Tuning a nanobody against an AraC effector-binding domain

The target is an AraC effector-binding domain-containing protein from an Actinomycetes bacterium.

Target sequence: MKPGFPGHTNPQEFRTPTWAERDTVCVVIHPELIDLQATPAVVTHHTTDAEHLTELFDEGFEALYTRLAAAGVAPTGAPFARYLSVGEIFEVELGVPTSEASSIPTVDLPECQAARLRYVGPYEGLRDACAQLFEWIGEYGRHPAGPFWESYVTDPRTEPDPAKRITDIYVPLAG

Starting nanobody, numbered sequentially along the chain: EVQLVESGGGLVQAGGSLRLSCVASGIKILGNIIAWYRQPPGNERDWVATIFLDMENYADSVKGRFTVSRDNAKNTLYLQMNSLEPEDTATYYCWDRFNNIWGQGTLVTVSS

A model of the two together, with the target as the first chain:
Amino acid sequence: MKPGFPGHTNPQEFRTPTWAERDTVCVVIHPELIDLQATPAVVTHHTTDAEHLTELFDEGFEALYTRLAAAGVAPTGAPFARYLSVGEIFEVELGVPTSEASSIPTVDLPECQAARLRYVGPYEGLRDACAQLFEWIGEYGRHPAGPFWESYVTDPRTEPDPAKRITDIYVPLAG
Amino acid sequence: EVQLVESGGGLVQAGGSLRLSCVASGIKILGNIIAWYRQPPGNERDWVATIFLDMENYADSVKGRFTVSRDNAKNTLYLQMNSLEPEDTATYYCWDRFNNIWGQGTLVTVSS
Repeated sequence: MKPGFPGHTNPQEFRTPTWAERDTVCVVIHPELIDLQATPAVVTHHTTDAEHLTELFDEGFEALYTRLAAAGVAPTGAPFARYLSVGEIFEVELGVPTSEASSIPTVDLPECQAARLRYVGPYEGLRDACAQLFEWIGEYGRHPAGPFWESYVTDPRTEPDPAKRITDIYVPLAG
Repeated sequence: EVQLVESGGGLVQAGGSLRLSCVASGIKILGNIIAWYRQPPGNERDWVATIFLDMENYADSVKGRFTVSRDNAKNTLYLQMNSLEPEDTATYYCWDRFNNIWGQGTLVTVSS
């Protein structure tokens, strides 16, 4: 299962056992406001279309981790994808948090107040989870202020069950 | 069943304004990539604008004149078209990228 926002919708995967028909798309954790510290990360910038987004994630994260290992730089947190532009062309920043004193150039994830949602489930549900978070932000009277990102908390190699996958969604807020 | 229905097209003089609507059913517009395209007479469809969550993108030819917006409560996407020119004459479509669903289109004619 590849991380990816657009292009991973597959309605055929929603077969309807009785328990699934009673479940709405569930957010396991309620949205919350959180204060984020500036977090250094090693990133790569990419432009692609929807057809190649899955391939970008697979190859991009593999290349990032290979580069970190070759430089002796330890990750300090989960890998992330930050969506800079989404339309016909996707501008995506893939990243891995590292220490401030990294021997590889870093950029910071922003110091800001953000809305955060912990989504538990397969990647196919991420669009609905994002939509719920953005709806909640508006209902709460706040406004997004910059690119949002997804942090892929679970490693599919150690937790292969998509139903247990954890993805945190962060939306920086204005003001 | 996913369905997109455009409306608001018509005849307008150059320099005028129109607002198009795209009403969605079967999906929420919020959380999907929805785009406006246009097909000038005798030509291929051209991209106009896209909205996704808080991100909006515009073709260079309409930037500054057209604005996309979304009303989540009505599940409706709008295209506000200002300073219309004869070359804006086209059938305008909304498109749901994920489901690959097009509306039937609404004709905009801009007279000189």

Everything said here about structures and binding comes from computational prediction rather than measurement.

In the nanobody's CDR1, I33 rests against the target's V86 and F90. Does I33L weaken or strengthen its grip? It is predicted to strengthen it, and this candidate becomes the parent. L33 keeps those contacts and also reaches the target's G87. Leucine is just as hydrophobic but branches farther from the backbone, which probably suits this patch better.

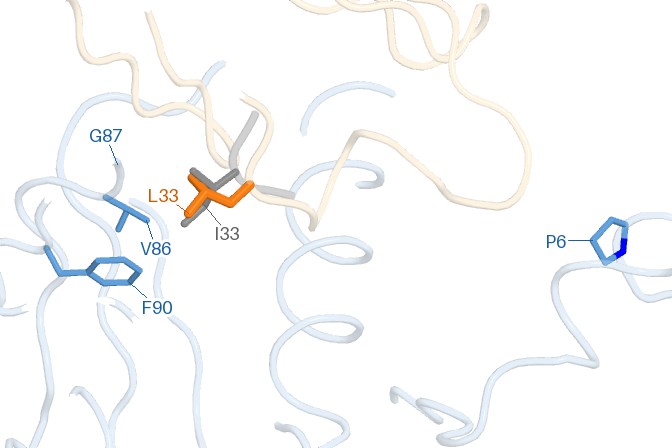
I33L beside target V86, G87 and F90, with the old side chain gray, the new one orange and target residues blue. Only one of the repeated predictions is pictured each time, with dashes for its possible hydrogen bonds; some don't hold up in repeat predictions, and the text doesn't count them.

The binder's L30 lies against target A131, F134 and E135, the backbone of G31 hydrogen bonds to target R127, and N57 in CDR2 bonds to target S85 and the V86 backbone. Is L30S+G31F+N57S expected to strengthen or weaken binding? To weaken it sharply, leaving no reliable pose, so the parent stays. Lost hydrophobic contact, new bulk at a glycine and a shortened polar side chain could each contribute.

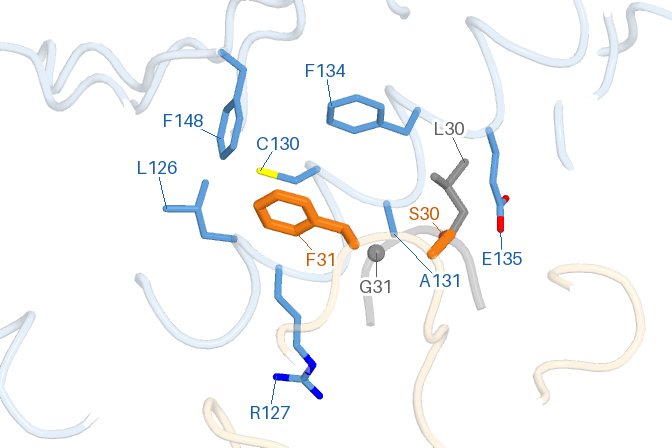
L30S and G31F near target R127, A131, F134 and E135.

Would G31K+L53F+N57M hurt the grip? It changes the same G31 and N57, plus the CDR2 leucine that touches target F134 and F148. Yes, predicted binding falls steeply, and the candidate is dropped. It has no dependable placement to inspect. Lysine may bring a positive charge near the target's R127, and methionine lacks asparagine's hydrogen bonding amide, but no single mutation can be blamed.

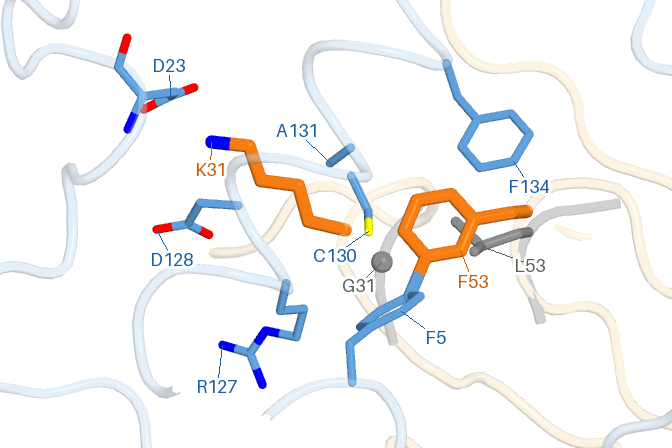
G31K and L53F near target R127, C130, A131 and F134.

T50, in CDR2, sits against the target's G87. Is T50Y positive, negative or null for affinity? Strongly negative in the prediction, so it is set aside. No convincing complex forms, perhaps because the nanobody, as it sits in this parent, cannot accommodate a large ring against that target loop.

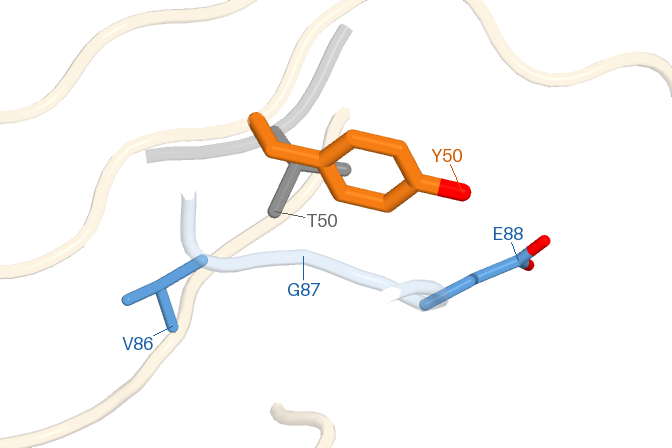
T50Y beside target V86, G87 and E88.

M55, also in CDR2, contacts the target's Y83, S85, V86 and F148. Before ordering M55L, should we expect it to hurt binding? Yes, predicted binding suffers badly, and the parent keeps methionine. The pose becomes uncertain. Both side chains are hydrophobic, so the contacts offer little explanation, though branched leucine may fit this parent's arrangement less easily than flexible methionine.

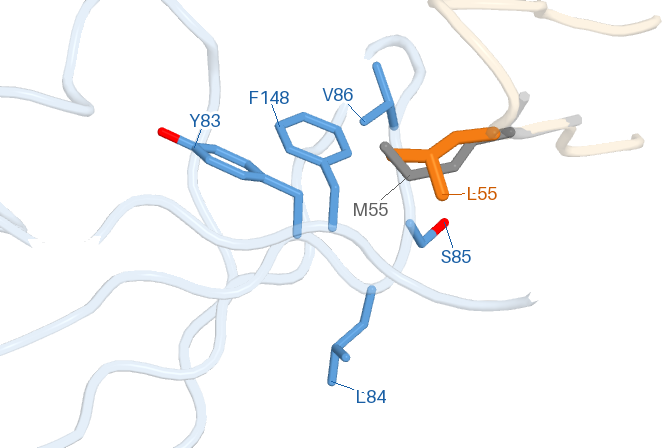
M55L among target Y83, S85, V86 and F148.

What does L30D+L53V+D54E do to the interaction? The binder's L30, L53 and D54 all touch target F134, and they reach target E135, F148 and P144 respectively. It is predicted to loosen it greatly, and the parent is unchanged. With no settled pose, the likely suspects are an acid placed beside the target's E135 and a valine too short to cover its aromatic rings.

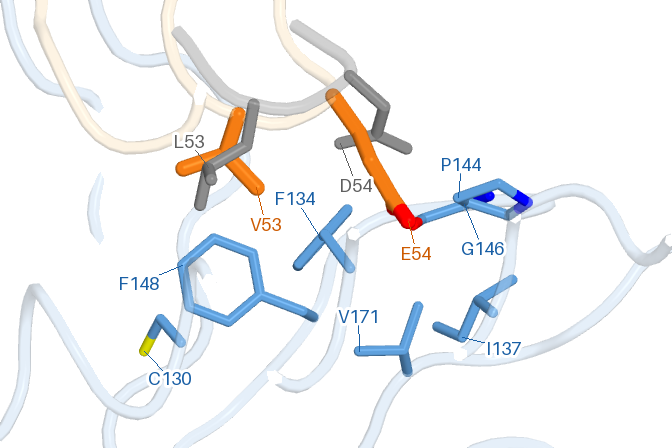
L53V and D54E, overlaid on the parent's pose, near target F134, P144 and F148.

G31 makes its backbone bond to the target's R127, while F52 in CDR2 leans on target V86. Does G31N+F52I weaken or strengthen the grip? The prediction is a much weaker grip, so neither mutation is kept. The nanobody finds no clear position. Position 31 may need glycine's small size or backbone freedom, and isoleucine may be a poor substitute for a flat ring.

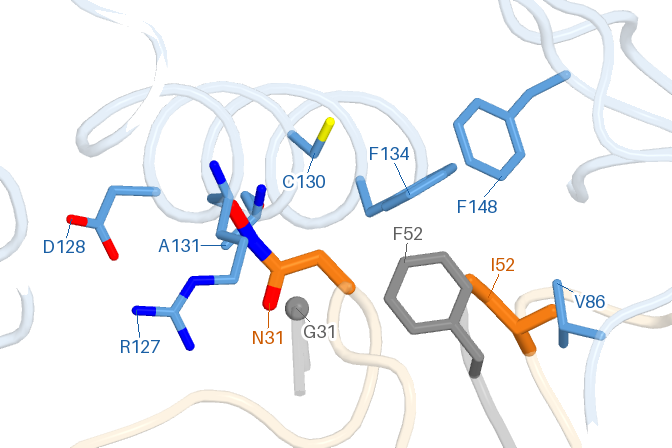
G31N and F52I near target V86, R127 and F148.

Is M55K, replacing the methionine that touches target Y83, S85, V86 and F148, predicted to strengthen or weaken binding? To weaken it severely, and methionine stays. No trustworthy pose emerges. Lysine is similarly long and flexible, but its charge is probably costly to bury among largely hydrophobic neighbors.

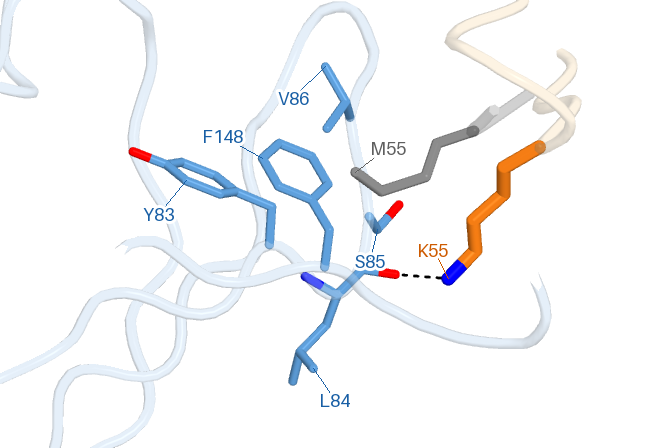
M55K among target Y83, S85, V86 and F148.

K28, in CDR1, forms a salt bridge with target E135, L53 touches target F134 and F148, and D54 touches target F134 and P144. Would K28R+L53F+D54N hurt the grip? No, it is predicted to improve it, and this is the new parent.

R28 preserves the salt bridge. F53 keeps leucine's contacts and extends to the target's C130 and A131, while N54 adds a hydrogen bond to the backbone of target G146. Fuller hydrophobic coverage and the new bond plausibly help, though the credit cannot be divided. The earlier loss with G31K+L53F+N57M now looks more likely to involve its other mutations.

The surroundings shift too. The binder's W47 gains contact with target G87, T50 bonds to that glycine's backbone, and F52 reaches target F90. Meanwhile, binder Y37 and N57 lose their bonds to target E88 and S85 respectively, and M55 leaves target F148.

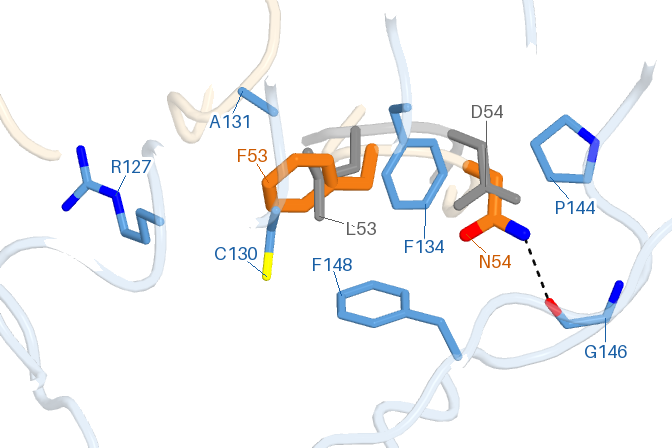
L53F and D54N near target C130, A131, F134, G146 and F148.

How does F53Y+N54G+M55I rate for affinity? It alters the ring spanning target C130, A131, F134 and F148, the asparagine bonded to target G146, and the methionine on target Y83, S85 and V86. Very negative, by prediction, so the parent stands. The binding mode is unresolved. A buried hydroxyl, a missing side chain and a branch close to the backbone could each disturb this stretch of CDR2.

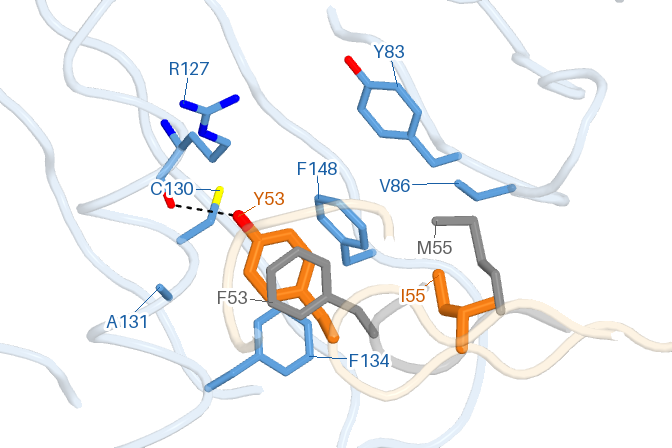
F53Y and M55I near target Y83, V86, C130, F134 and F148.

In this parent, T50 touches target V86 and G87 and bonds to the G87 backbone, while M55 lies on target Y83, S85 and V86. If we order T50Y+M55L, should we expect binding to suffer? No, it is predicted to benefit, and the candidate takes over as parent.

Y50 lies along the target's G87 and E88 and hydrogen bonds to E88, a natural partner for its hydroxyl. L55 touches target Y83 and V86 and restores contact with F148. The binder's N57 bonds to the target's V86 backbone, while W47 loses contact with target G87 and E88.

Each mutation fared very poorly alone in an earlier parent. They may need each other, or K28R+L53F+D54N may have shifted the interface enough to admit them. These candidates cannot separate the two explanations, but they show how much a mutation's value can depend on its neighbors.

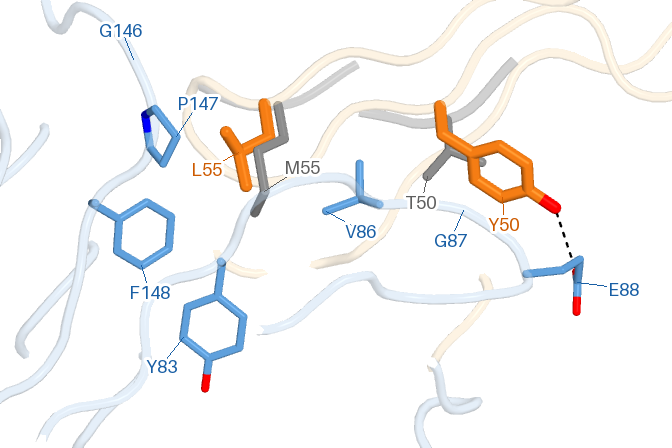
T50Y and M55L near target Y83, V86, G87, E88 and F148.

L30 and F53 share the target's A131 and F134, with L30 also touching target E135 and F53 touching target C130 and F148. What does L30D+F53V do to the interaction? It loosens it drastically in the prediction and is discarded. Again no firm pose appears with aspartate and valine at these positions, suggesting that this target helix prefers substantial hydrophobic partners.

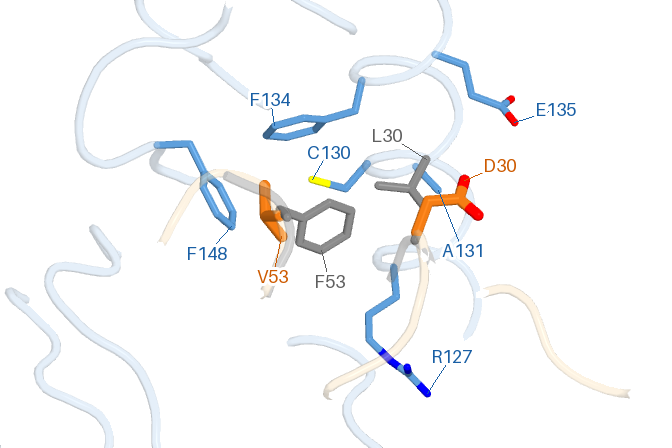
L30D and F53V, overlaid on the parent's pose, near target A131, F134, E135 and F148.

R28 pairs with the target's E135, and L33 now rests on target F90. Does R28K+L33N weaken or strengthen the grip? It is predicted to weaken it, so the parent remains. K28 still makes the salt bridge, and Y50 gains contact with target V86, but N33 only grazes target V86, G87 and F90. Losing leucine's hydrophobic contact is the likelier cause, although neither mutation is tested alone.

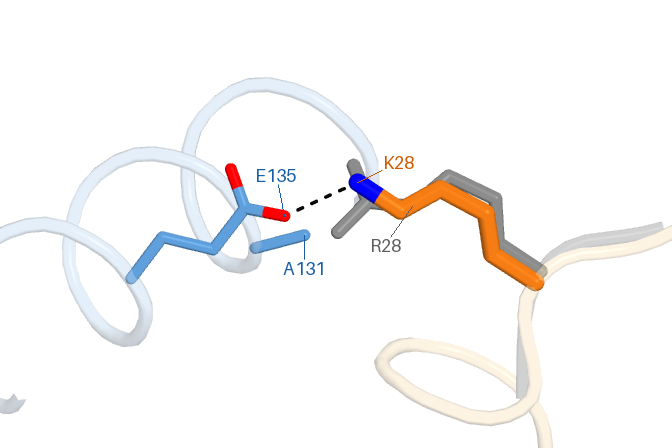
R28K beside target A131 and E135.

N57 bonds to the target's V86 backbone, whereas W95 in CDR3 has no consistent contact with the target. Is N57W+W95M predicted to strengthen or weaken binding? To weaken it greatly, and it is not carried forward. The complex is left ill defined. Tryptophan may be too bulky to reproduce asparagine's bond, and replacing W95 could disturb the nanobody's own structure.

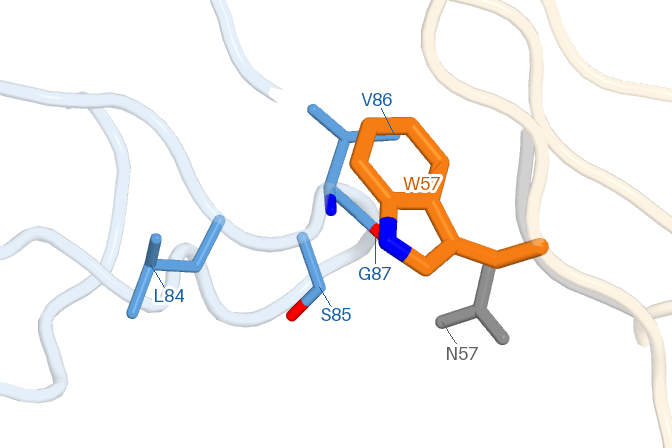
N57W, overlaid on the parent's pose, beside target S85, V86 and G87.

Would L55Y, changing the leucine nestled among target Y83, V86 and F148, hurt the grip? Yes, predicted binding is far weaker, so leucine stays. There is no credible pose, and tyrosine's rigid ring and polar tip probably ask too much of a site that has accepted only methionine or leucine.

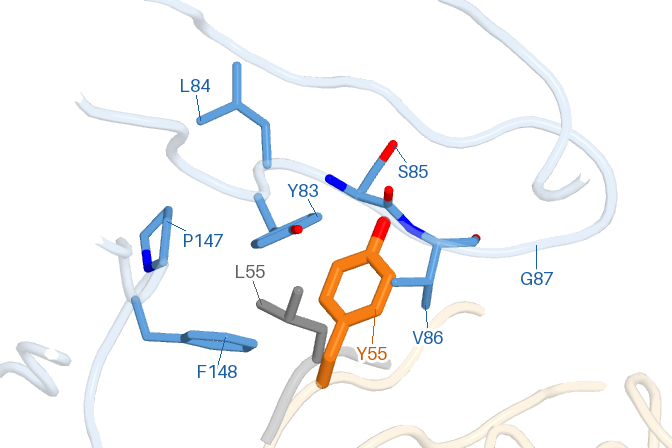
L55Y, overlaid on the parent's pose, among target Y83, V86 and F148.

In CDR1, N32 hydrogen bonds to target R127 and L33 touches target F90. In CDR3, R97 forms a salt bridge with target E51. Is N32L+L33Y+R97W positive, negative or null for affinity? The prediction is heavily negative, and the parent holds. No pose can be trusted, plausibly because the mutations remove well-matched polar partners while adding bulk at position 33.

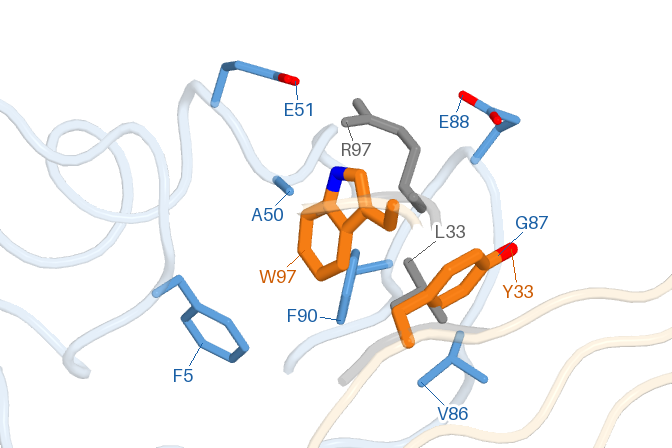
L33Y and R97W, overlaid on the parent's pose, near target E51, V86 and F90.

Should we expect L33K+L55I+N57V to hurt binding if we order it? It replaces the leucine on target F90, the leucine on target Y83, V86 and F148, and the asparagine bonded to the target's V86 backbone. Yes, predicted binding drops a long way, and the parent is retained. The placement is unclear. Lysine brings charge to a hydrophobic patch, isoleucine changes the shape at 55, and valine's side chain cannot hydrogen bond, so any of them could matter.

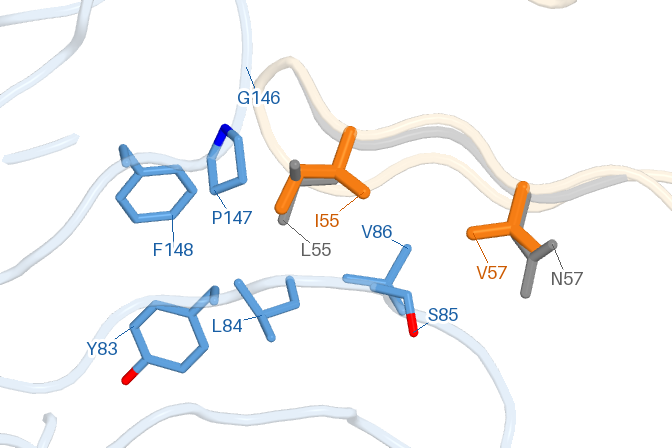
L55I and N57V, overlaid on the parent's pose, near target Y83, V86 and F148.

R28 makes the salt bridge to target E135, and Y50 lies on target G87 and E88, bonding to the latter. What does R28W+Y50R do to the interaction? It is predicted to loosen it substantially, and both mutations are rejected. No well-defined complex results. Tryptophan cannot form the salt bridge, and although arginine could in principle pair with target E88, it may not replace the ring's fit along that loop.

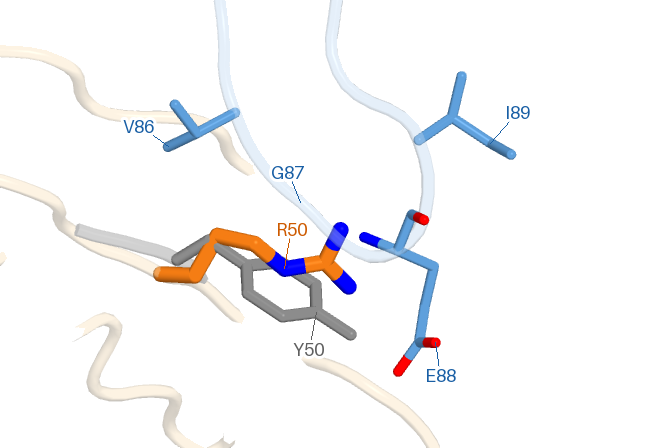
Y50R beside target V86, G87 and E88.

The best design overall carries K28R+I33L+T50Y+L53F+D54N+M55L. It is predicted to bind far better than the starting nanobody, with a confidently modelled interface.

Final sequence: EVQLVESGGGLVQAGGSLRLSCVASGIRILGNLIAWYRQPPGNERDWVAYIFFNLENYADSVKGRFTVSRDNAKNTLYLQMNSLEPEDTATYYCWDRFNNIWGQGTLVTVSS

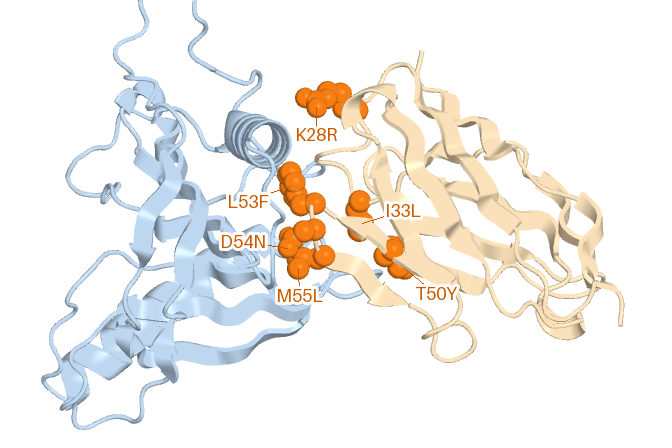
The final complex, with the target pale blue, the nanobody pale orange and side chains that differ from the start as orange spheres.

For this target, the predictions favor close-fitting hydrophobic side chains supported by polar contacts. Binder L30 and F53 cover the target helix around A131 and F134, with F53 also reaching target F148. Binder L33, F52, L55 and F98 together cover target Y83, V86, F90 and F148. Leucine is preferred to isoleucine at 33 in the direct comparison, while leucine at 55 and tyrosine at 50 are favored only as a pair, alongside R28, F53 and N54.

On the polar side, the favored design has positive residues at 28 and 97 for target E135 and E51, and Y50 bonding to target E88. Its G31 backbone and N32 engage target R127, and asparagines at 54 and 57 bond to the target backbone at G146 and V86.

The predictions argue against lysine or tyrosine at 55. With less certainty, because these changes come in groups, they also disfavor polar or charged residues at 30 and 33, valine at 53, and replacing G31 or N57. A mutation that scores poorly in one parent can still deserve another look once its neighbors change.